# A nanobody against a bacterial restriction endonuclease subunit S

The target is a bacterial restriction endonuclease subunit S, or possibly one domain of it. The site consists mostly of loops, with charged side chains alongside a small hydrophobic patch. All structures and outcomes here are computed predictions, plausible but untested by experiment.

Target sequence: MQFNKIKLKDIADINMGQSPSGNSYNNNGRGIPFLQGNKTFGFLYPTIDTWTTEPKKIGKKNSVLMSVRAPVGDLNIANKDICIGRGLCSIEMKNGNNQYLYYLLKNSIKKIKMKSTGTVFESINRKELENIEILDFDKSQQKKISKVLFDIDKKIELNIQTNDNLLYNVA

Starting nanobody: QVQLQESGGGLVQAGGSLRLSCAASGSSIDVSSITWYRQAPGKQREWVATMTKDGNIIYASSVEGRFTLSRDNAKNTVYLQMNSLKPEDTAVYYCNLILGKKDYWGQGTQVTVSS

Computed backbone of the complex, before any changes:
Amino acid sequence: MQFNKIKLKDIADINMGQSPSGNSYNNNGRGIPFLQGNKTFGFLYPTIDTWTTEPKKIGKKNSVLMSVRAPVGDLNIANKDICIGRGLCSIEMKNGNNQYLYYLLKNSIKKIKMKSTGTVFESINRKELENIEILDFDKSQQKKISKVLFDIDKKIELNIQTNDNLLYNVA
Amino acid sequence: QVQLQESGGGLVQAGGSLRLSCAASGSSIDVSSITWYRQAPGKQREWVATMTKDGNIIYASSVEGRFTLSRDNAKNTVYLQMNSLKPEDTAVYYCNLILGKKDYWGQGTQVTVSS
């Protein structure tokens, strides 16, 4: 097993969120999907209950969304372009393999939380994110790891959506 | 009453350019947020680009670097310059104007990009 200890900034680009004005929010689909934080994160993908007419920062479709204010480290995958508020960042792999990035971050954040002495991060800034130490595998191992894990998680996500649809449709 | 009229759509070959116009009447565009959406047959409406009332311009990732929003306040018109067009840009393009709690839509203009 070949891996290197590197920093997140060496392999990924980080886009810190910025909240629009509160008077631009709505629940009526006006403007752009908006996520302030992790409130509507799902298993893999968020659901949208809020929109903004005045977007400032966009998490691009397929980027990894991460909560950066309490709790820090919840992850989801953007299923569309989404305006991200100050409780989130979006992270994109420089080589484009955001599926691998998702699992890499999931593991790295788990390790950080396991070292906690009972106090959870209240927030994390861009510099702290950039300097997260990660274990990076070679490209062939990256592809193998991400494909297996993502195929499993997609099946779980489909099962969750199927169960939700069955519960909704049962009169 | 606020009305929007889109124009400038048409048939163009891949790699080509079109400029869409959204002319407003009944309200000034300089106090409004203007958004372009598009909808291809059988697909959900997709956000393309927004010019906020503060002048901030944000593009969807699918069009960033190829599309440019601009406005002419004297003509009360917003333009969407579309360069390097691809077949996947084929859609009906809609202009949306948001003023306070109300939003207004044009009728749409068809853009067709042939390969």
């Amino acid at each position: 097993m070949q891996f290197n200890k590197i920093k997140l900034k060496d392999i990924a680009d980080i886009n810190m969120g910025q909240s629009p004005s509160g008077n631009s929010y709505n629940n009526n689909g006006r403007g752009i999907p908006f996520l302030q934080g992790n409130k509507t994160f799902g298993f893999l993908y968020p659901t949208i209950d809020t929109w903004t007419t005045e977007p400032k920062k966009i998490g691009k479709k397929n980027s990894v969304l991460m909560s950066v204010r309490a709790p820090v480290g919840d992850l989801n995958i953007a299923n569309k372009d989404i305006c991200i508020g100050r409780g989130l960042c979006s992270i994109e792999m420089k080589n484009g393999n955001n599926q691998y990035l998702y699992y890499l971050l999931k593991n790295s954040i788990k390790k950080i939380k396991m070292k906690s002495t009972g106090t959870v991060f209240e927030s994390i800034n861009r510099k702290e994110l950039e300097n997260i130490e990660i274990l990076d595998f070679d490209k062939s191992q990256q592809k193998k790891i991400s494909k297996v894990l993502f195929d499993i998680d997609k099946k779980i996500e489909l099962n969750i959506q199927t169960n939700d649809n069955l519960l909704y449709n049962v009169a | 009453q606020v009305q929007l009229q889109e124009s400038g759509g048409g048939l163009v070959q891949a790699g080509g350019s079109l400029r869409l116009s959204c002319a407003a009447s009944g309200s000034s565009i300089d106090v409004s947020s203007i958004t372009w959406y598009r909808q291809a047959p059988g697909k959900q409406r997709e956000w393309v680009a927004t010019m906020t009332k503060d002048g901030n311009i944000i593009y969807a990732s699918s069009v960033e670097g190829r599309f440019t929003l601009s406005r002419d306040n004297a003509k009360n018109t917003v333009y969407l310059q579309m360069n390097s067009l691809k077949p996947e840009d084929t859609a009906v393009y809609y202009c949306n104007l948001i003023l306070g709690k109300k939003d207004y839509w044009g009728q749409g203009t068809q853009v067709t990009v042939s390969s």

Numbering is sequential along each chain, not an antibody scheme. Residues belong to the nanobody unless marked as the target's.

Initially, CDR2 lies against target Glu54, Pro55 and Ile58, CDR3 meets target Arg30 and Thr53, and Ser33 in CDR1 hydrogen-bonds to target Glu54. Framework residues complete the interface. Each mutant is made from and compared with the baseline, the best design so far.

## CDR2 and CDR3 at the target loops

Q: What do Lys53Glu and Asn56Lys do in CDR2?

A: They are predicted to be strongly deleterious. Lys56 gains a hydrogen bond to the backbone of target Lys56, and Glu53 bonds through its backbone to target Glu54. However, an acid now replaces a lysine beside that glutamate, so repulsion may outweigh the new bonds.

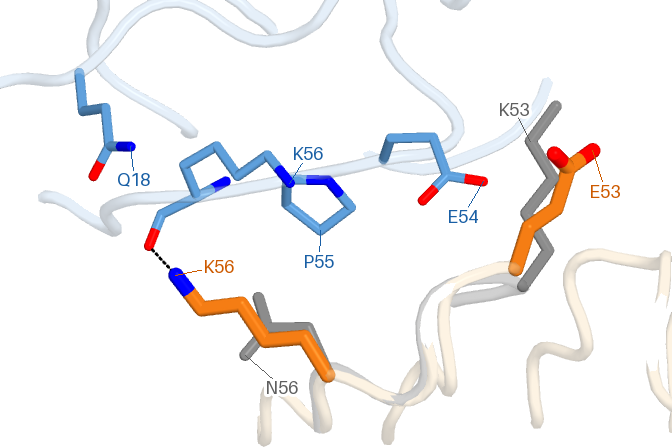
Lys53Glu and Asn56Lys, with old side chains gray, new ones orange, and target Gln18, Glu54, Pro55 and Lys56 blue. The close-ups each come from a single predicted structure, whose polar contacts are dashed; the description keeps to bonds found in a majority of the models.

Q: How do Ile98Val and Lys102Val fare in CDR3?

A: The pair is predicted to be neutral and is not kept. The shorter Val98 holds target Thr53 but loses target Arg30, which position 102 only grazes before and after. Elsewhere, Asp54 gains a salt bridge to target Lys56.

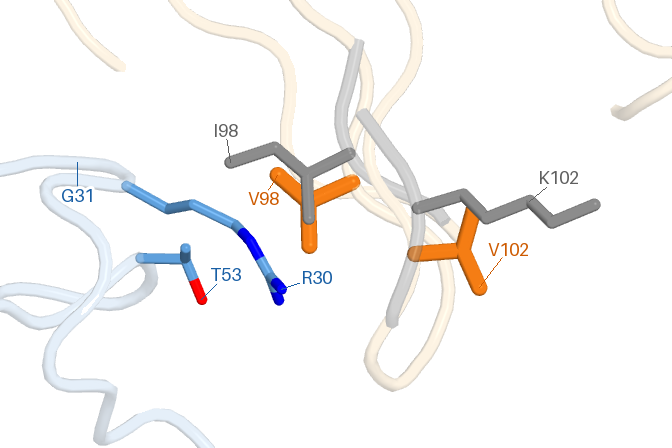
Ile98Val and Lys102Val beside target Arg30, Gly31 and Thr53.

Q: What follows from Lys53Met with Ile98Thr?

A: Predicted affinity is much lower. Met53 scarcely reaches target Glu54, and Thr98 retains only a glancing contact with target Thr53. Looser packing in both loops probably costs more than a new salt bridge from Asp54 to target Lys56 returns.

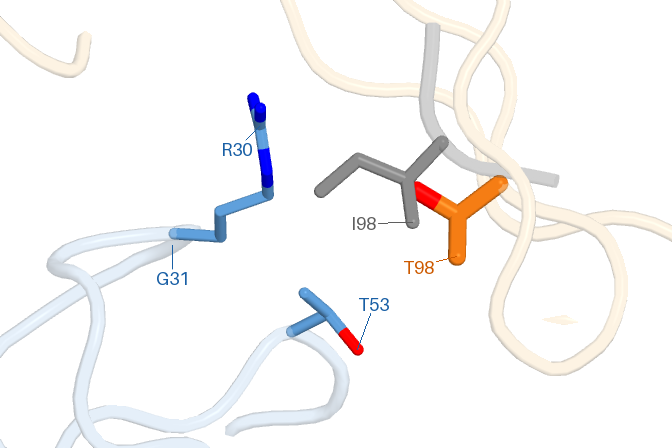
Ile98Thr with target Arg30, Gly31 and Thr53.

Q: What is the effect of Thr52Trp and Ile98Trp?

A: The result is a large predicted loss. The original residues rest against target Glu54, Arg30 and Thr53, whereas the mutant cannot be placed reliably. Tryptophan may be too bulky at either position or both.

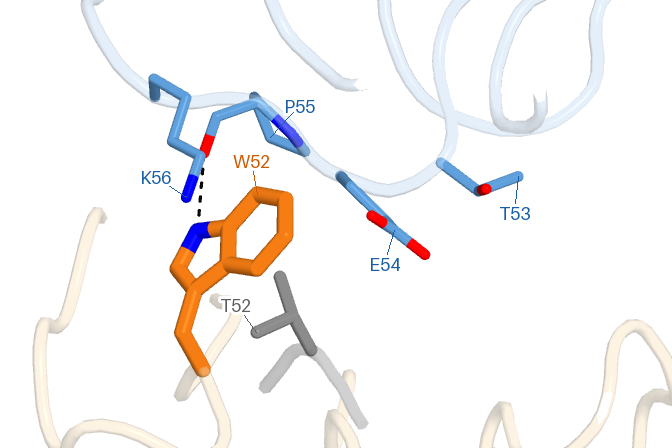
Thr52Trp with target Thr53, Glu54, Pro55 and Lys56.

Q: How does CDR3 respond to Gly100Phe, Lys101Pro and Asp103Ser?

A: This set is computed to be highly unfavorable. The original residues skim target Arg30, and the mutant has no dependable binding geometry. Removing glycine and adding proline could distort the loop.

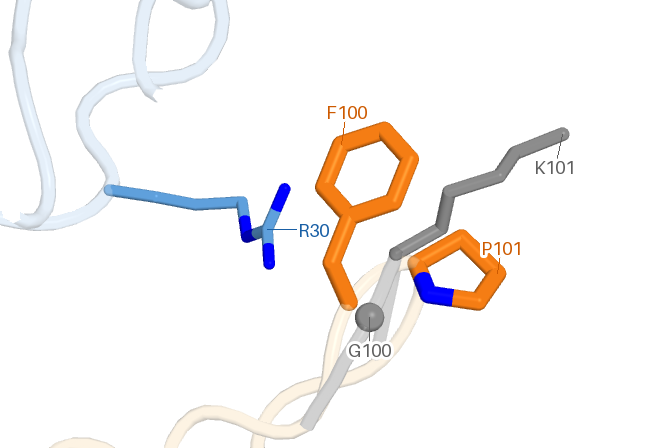
Gly100Phe and Lys101Pro near target Arg30, overlaid on the baseline's pose.

Q: What happens with Asn56Pro and Ile98Leu?

A: Predicted affinity is lower. Position 56 remains peripheral, while Leu98 keeps target Thr53 but loses target Arg30. Valine lost that contact in a neutral mutant, so leucine's shape or the separation of Lys53 from target Glu54 seen here may matter more.

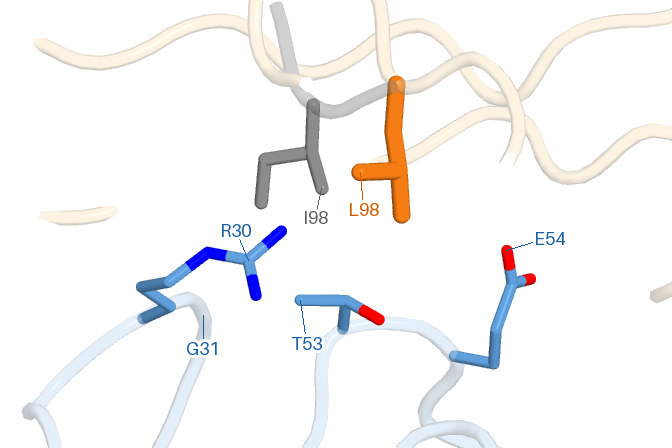
Ile98Leu beside target Arg30, Gly31, Thr53 and Glu54.

Q: How do Thr52Ile and Gly100Leu compare with the baseline?

A: They are predicted to be deleterious. Ile52 still meets target Glu54, but Lys53 no longer does, and Leu100 finds no lasting partner. A hydrophobic residue may suit this acidic spot less well than threonine. Asp54 again pairs with target Lys56 without rescuing the mutant.

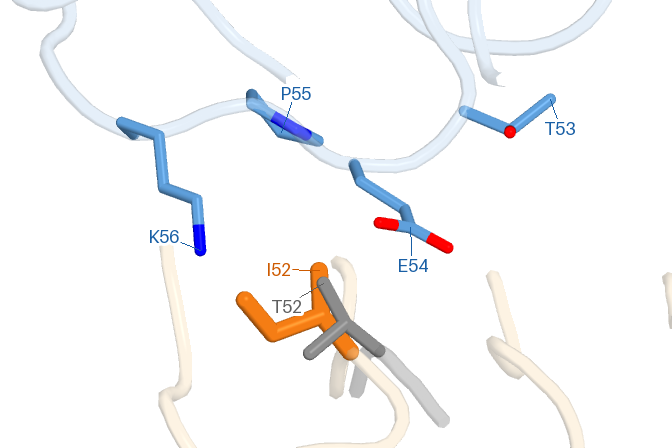
Thr52Ile with target Thr53, Glu54, Pro55 and Lys56.

Q: What comes of Ile58Phe with Ile98Val?

A: The pair brings a predicted gain and becomes the baseline. Phe58 in CDR2 keeps target Pro55 and Ile58 and adds target Lys56, while Thr52 now reaches target Pro55. Val98 retains only target Thr53. The broad ring plausibly covers the nonpolar patch better, although neither mutation is tested alone.

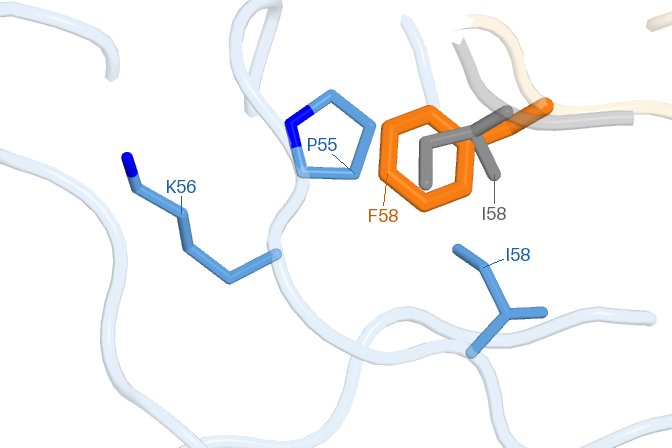
Ile58Phe against target Pro55, Lys56 and Ile58.

## CDR1 and the surface around target Glu54

Q: What do Ser33Ile, Phe58Val and Val98Lys do together?

A: They are computed to be very unfavorable, and the bound arrangement becomes uncertain. The mutations remove a hydroxyl bonded to the backbone of target Thr53, shrink the side chain covering target Pro55, and put positive charge near target Arg30. Any of these could contribute.

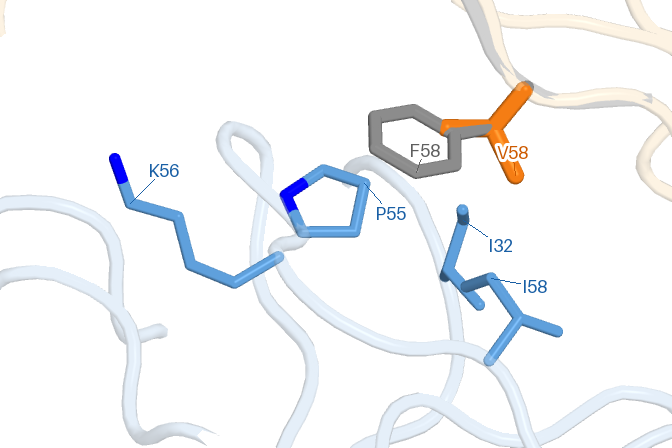
Phe58Val superimposed on the baseline's pose, with target Ile32, Pro55, Lys56 and Ile58.

Q: How do Ser28Ile and Asp54Lys fare?

A: They give a predicted loss. Like-charge crowding with target Glu54 disappears, but neither new residue makes steady contact. The cost may be indirect: Ser33 loses its hydrogen bond to target Thr53, Thr52 leaves target Pro55, and Lys53 stops nestling against target Glu54.

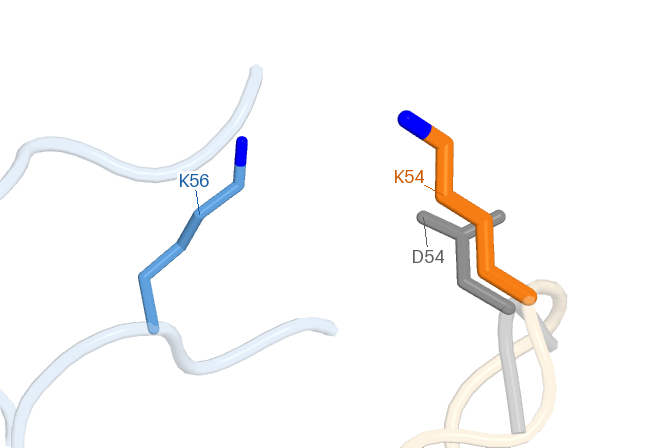
Asp54Lys with target Lys56.

Q: What is the outcome of Thr52Gly and Asp103Ala?

A: Predicted affinity is far lower, and no trustworthy pose emerges. In the baseline, Thr52 lies against target Glu54 and Pro55, and Asp103 against target Arg30. Trimming both probably removes support from CDR2 and CDR3 at once.

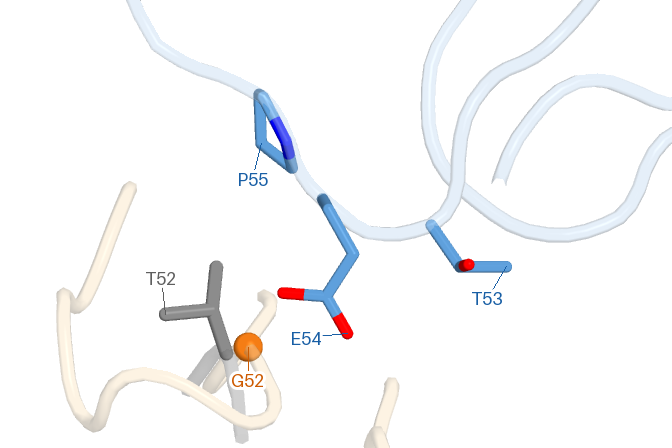
Thr52Gly beside target Thr53, Glu54 and Pro55.

Q: What about Asp30Ser, Asp54Ser and Leu99Gln?

A: They are predicted to be neutral, so the baseline stays. Positions 30 and 99 have no steady target contact in either form. Ser54 removes the like charge beside target Glu54 and Val98 gains target Arg30, but Thr52 loses target Pro55. These effects may cancel.

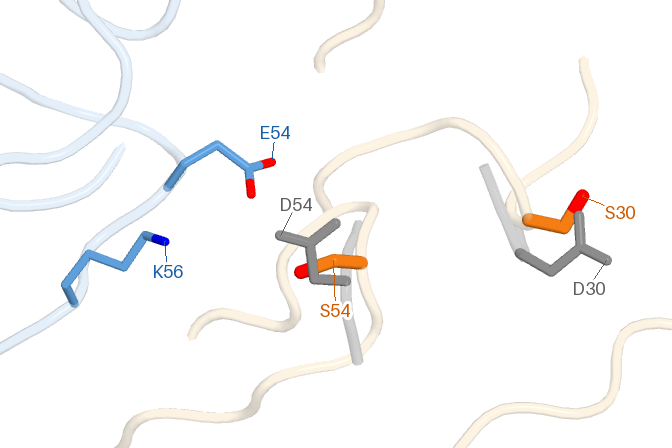
Asp54Ser and Asp30Ser with target Glu54 and Lys56.

## The loops around target Arg30 and Glu54

Q: What do Lys53Thr, Lys102Ala and Asp103Ala change?

A: The combination is computed to be unfavorable. Thr53 keeps lysine's contacts with target Glu54 and adds a hydrogen bond. Ala103 still touches target Arg30, while position 102 loses its faint contact there. The contacts explain little, though losing the charges opposite these target residues may matter.

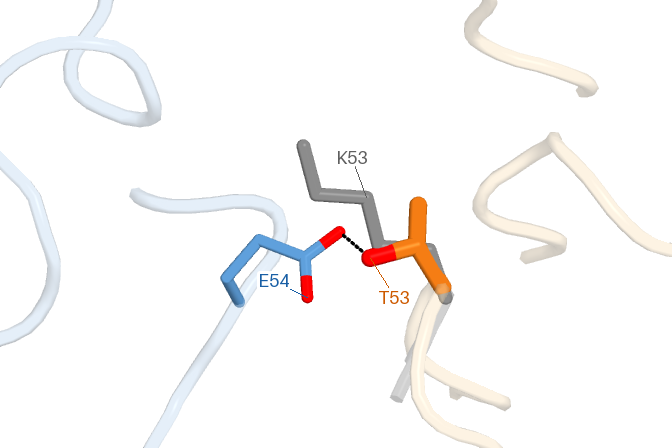
Lys53Thr beside target Glu54.

Q: How do Val98Gln and Lys101Trp affect the design?

A: A large predicted loss follows, with no reliable placement on the target. Previously, Val98 sat against target Thr53 and the Lys101 backbone bonded to target Arg30. A longer polar residue at 98 or a bulky ring at 101 could upset this arrangement.

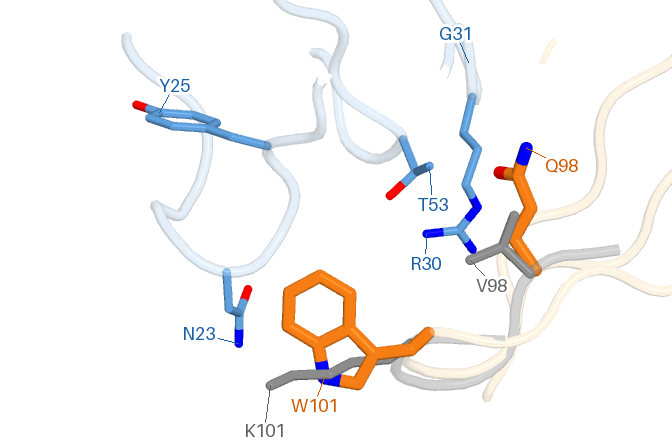
Val98Gln and Lys101Trp with target Asn23, Tyr25, Arg30, Gly31 and Thr53.

Q: What results from Lys101Phe and Lys102Gln?

A: The pair is predicted to be strongly deleterious. Both the backbone hydrogen bond from position 101 and the light touch of position 102 on target Arg30 persist, so the contacts do not explain the result.

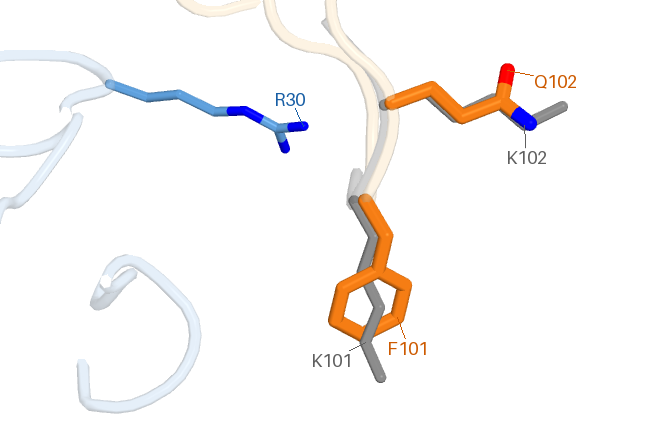
Lys101Phe and Lys102Gln near target Arg30.

Q: What happens with Ile29Val, Ser32Tyr and Asp54Lys?

A: Predicted affinity is higher, and all three mutations are kept. Neither CDR1 position contacts the target steadily, while Lys54 replaces a like charge near target Glu54 with a slight touch. New hydrogen bonds link Ser33 to target Glu54 and Tyr37 to the backbone of target Gly29. Because Asp54Lys also appears in a predicted loss, the benefit may depend on CDR1 adjusting the fit.

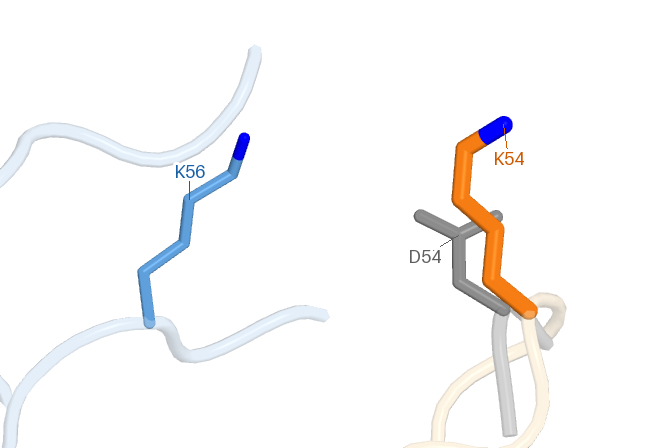
Asp54Lys shown with target Lys56.

## The whole interface

The best design carries Ile29Val, Ser32Tyr, Asp54Lys, Ile58Phe and Ile98Val. It shows a large predicted gain over the start, with moderate confidence in its modelled interface.

Final nanobody: QVQLQESGGGLVQAGGSLRLSCAASGSSVDVYSITWYRQAPGKQREWVATMTKKGNIFYASSVEGRFTLSRDNAKNTVYLQMNSLKPEDTAVYYCNLVLGKKDYWGQGTQVTVSS

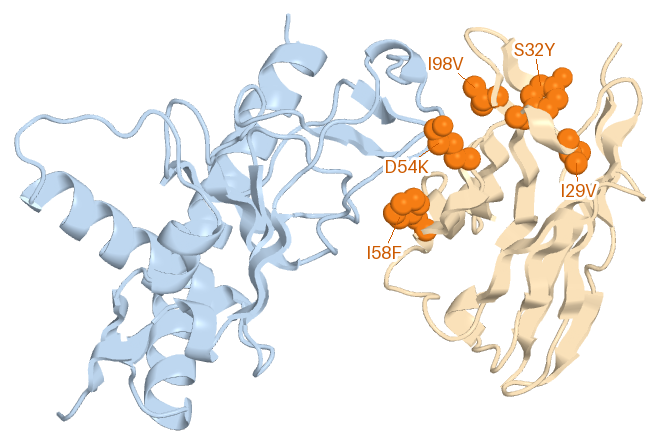
The final complex, with the target pale blue, the nanobody pale orange and the mutated side chains as orange spheres.

The predictions favor an aromatic residue at nanobody position 58, covering target Pro55, Lys56 and Ile58. Around target Glu54, they favor small hydroxyl side chains at 33 and 52 and lysine at 53. Lysine at 54 suits only some combinations. Position 98 does best with valine or isoleucine against target Thr53, and the better designs retain Lys101 and Asp103, the latter ending in a salt bridge with target Arg30.

The framework also carries the modelled interface, although no mutant tests it. Trp47 covers target Ile32, Ile58 and Asp81, and Tyr37 bonds to the backbone of target Gly29 and Gly31. Ser61 bonds to target Asp81, Glu64 pairs with target Lys60, and Trp105 rests against target Arg30.

Since every mutant combines mutations, these preferences are inferences. The predictions argue against replacing Lys53, especially with an acid, against glycine or larger hydrophobic residues at 52, against polar or bulky residues at 98, and against proline or aromatic residues at 101.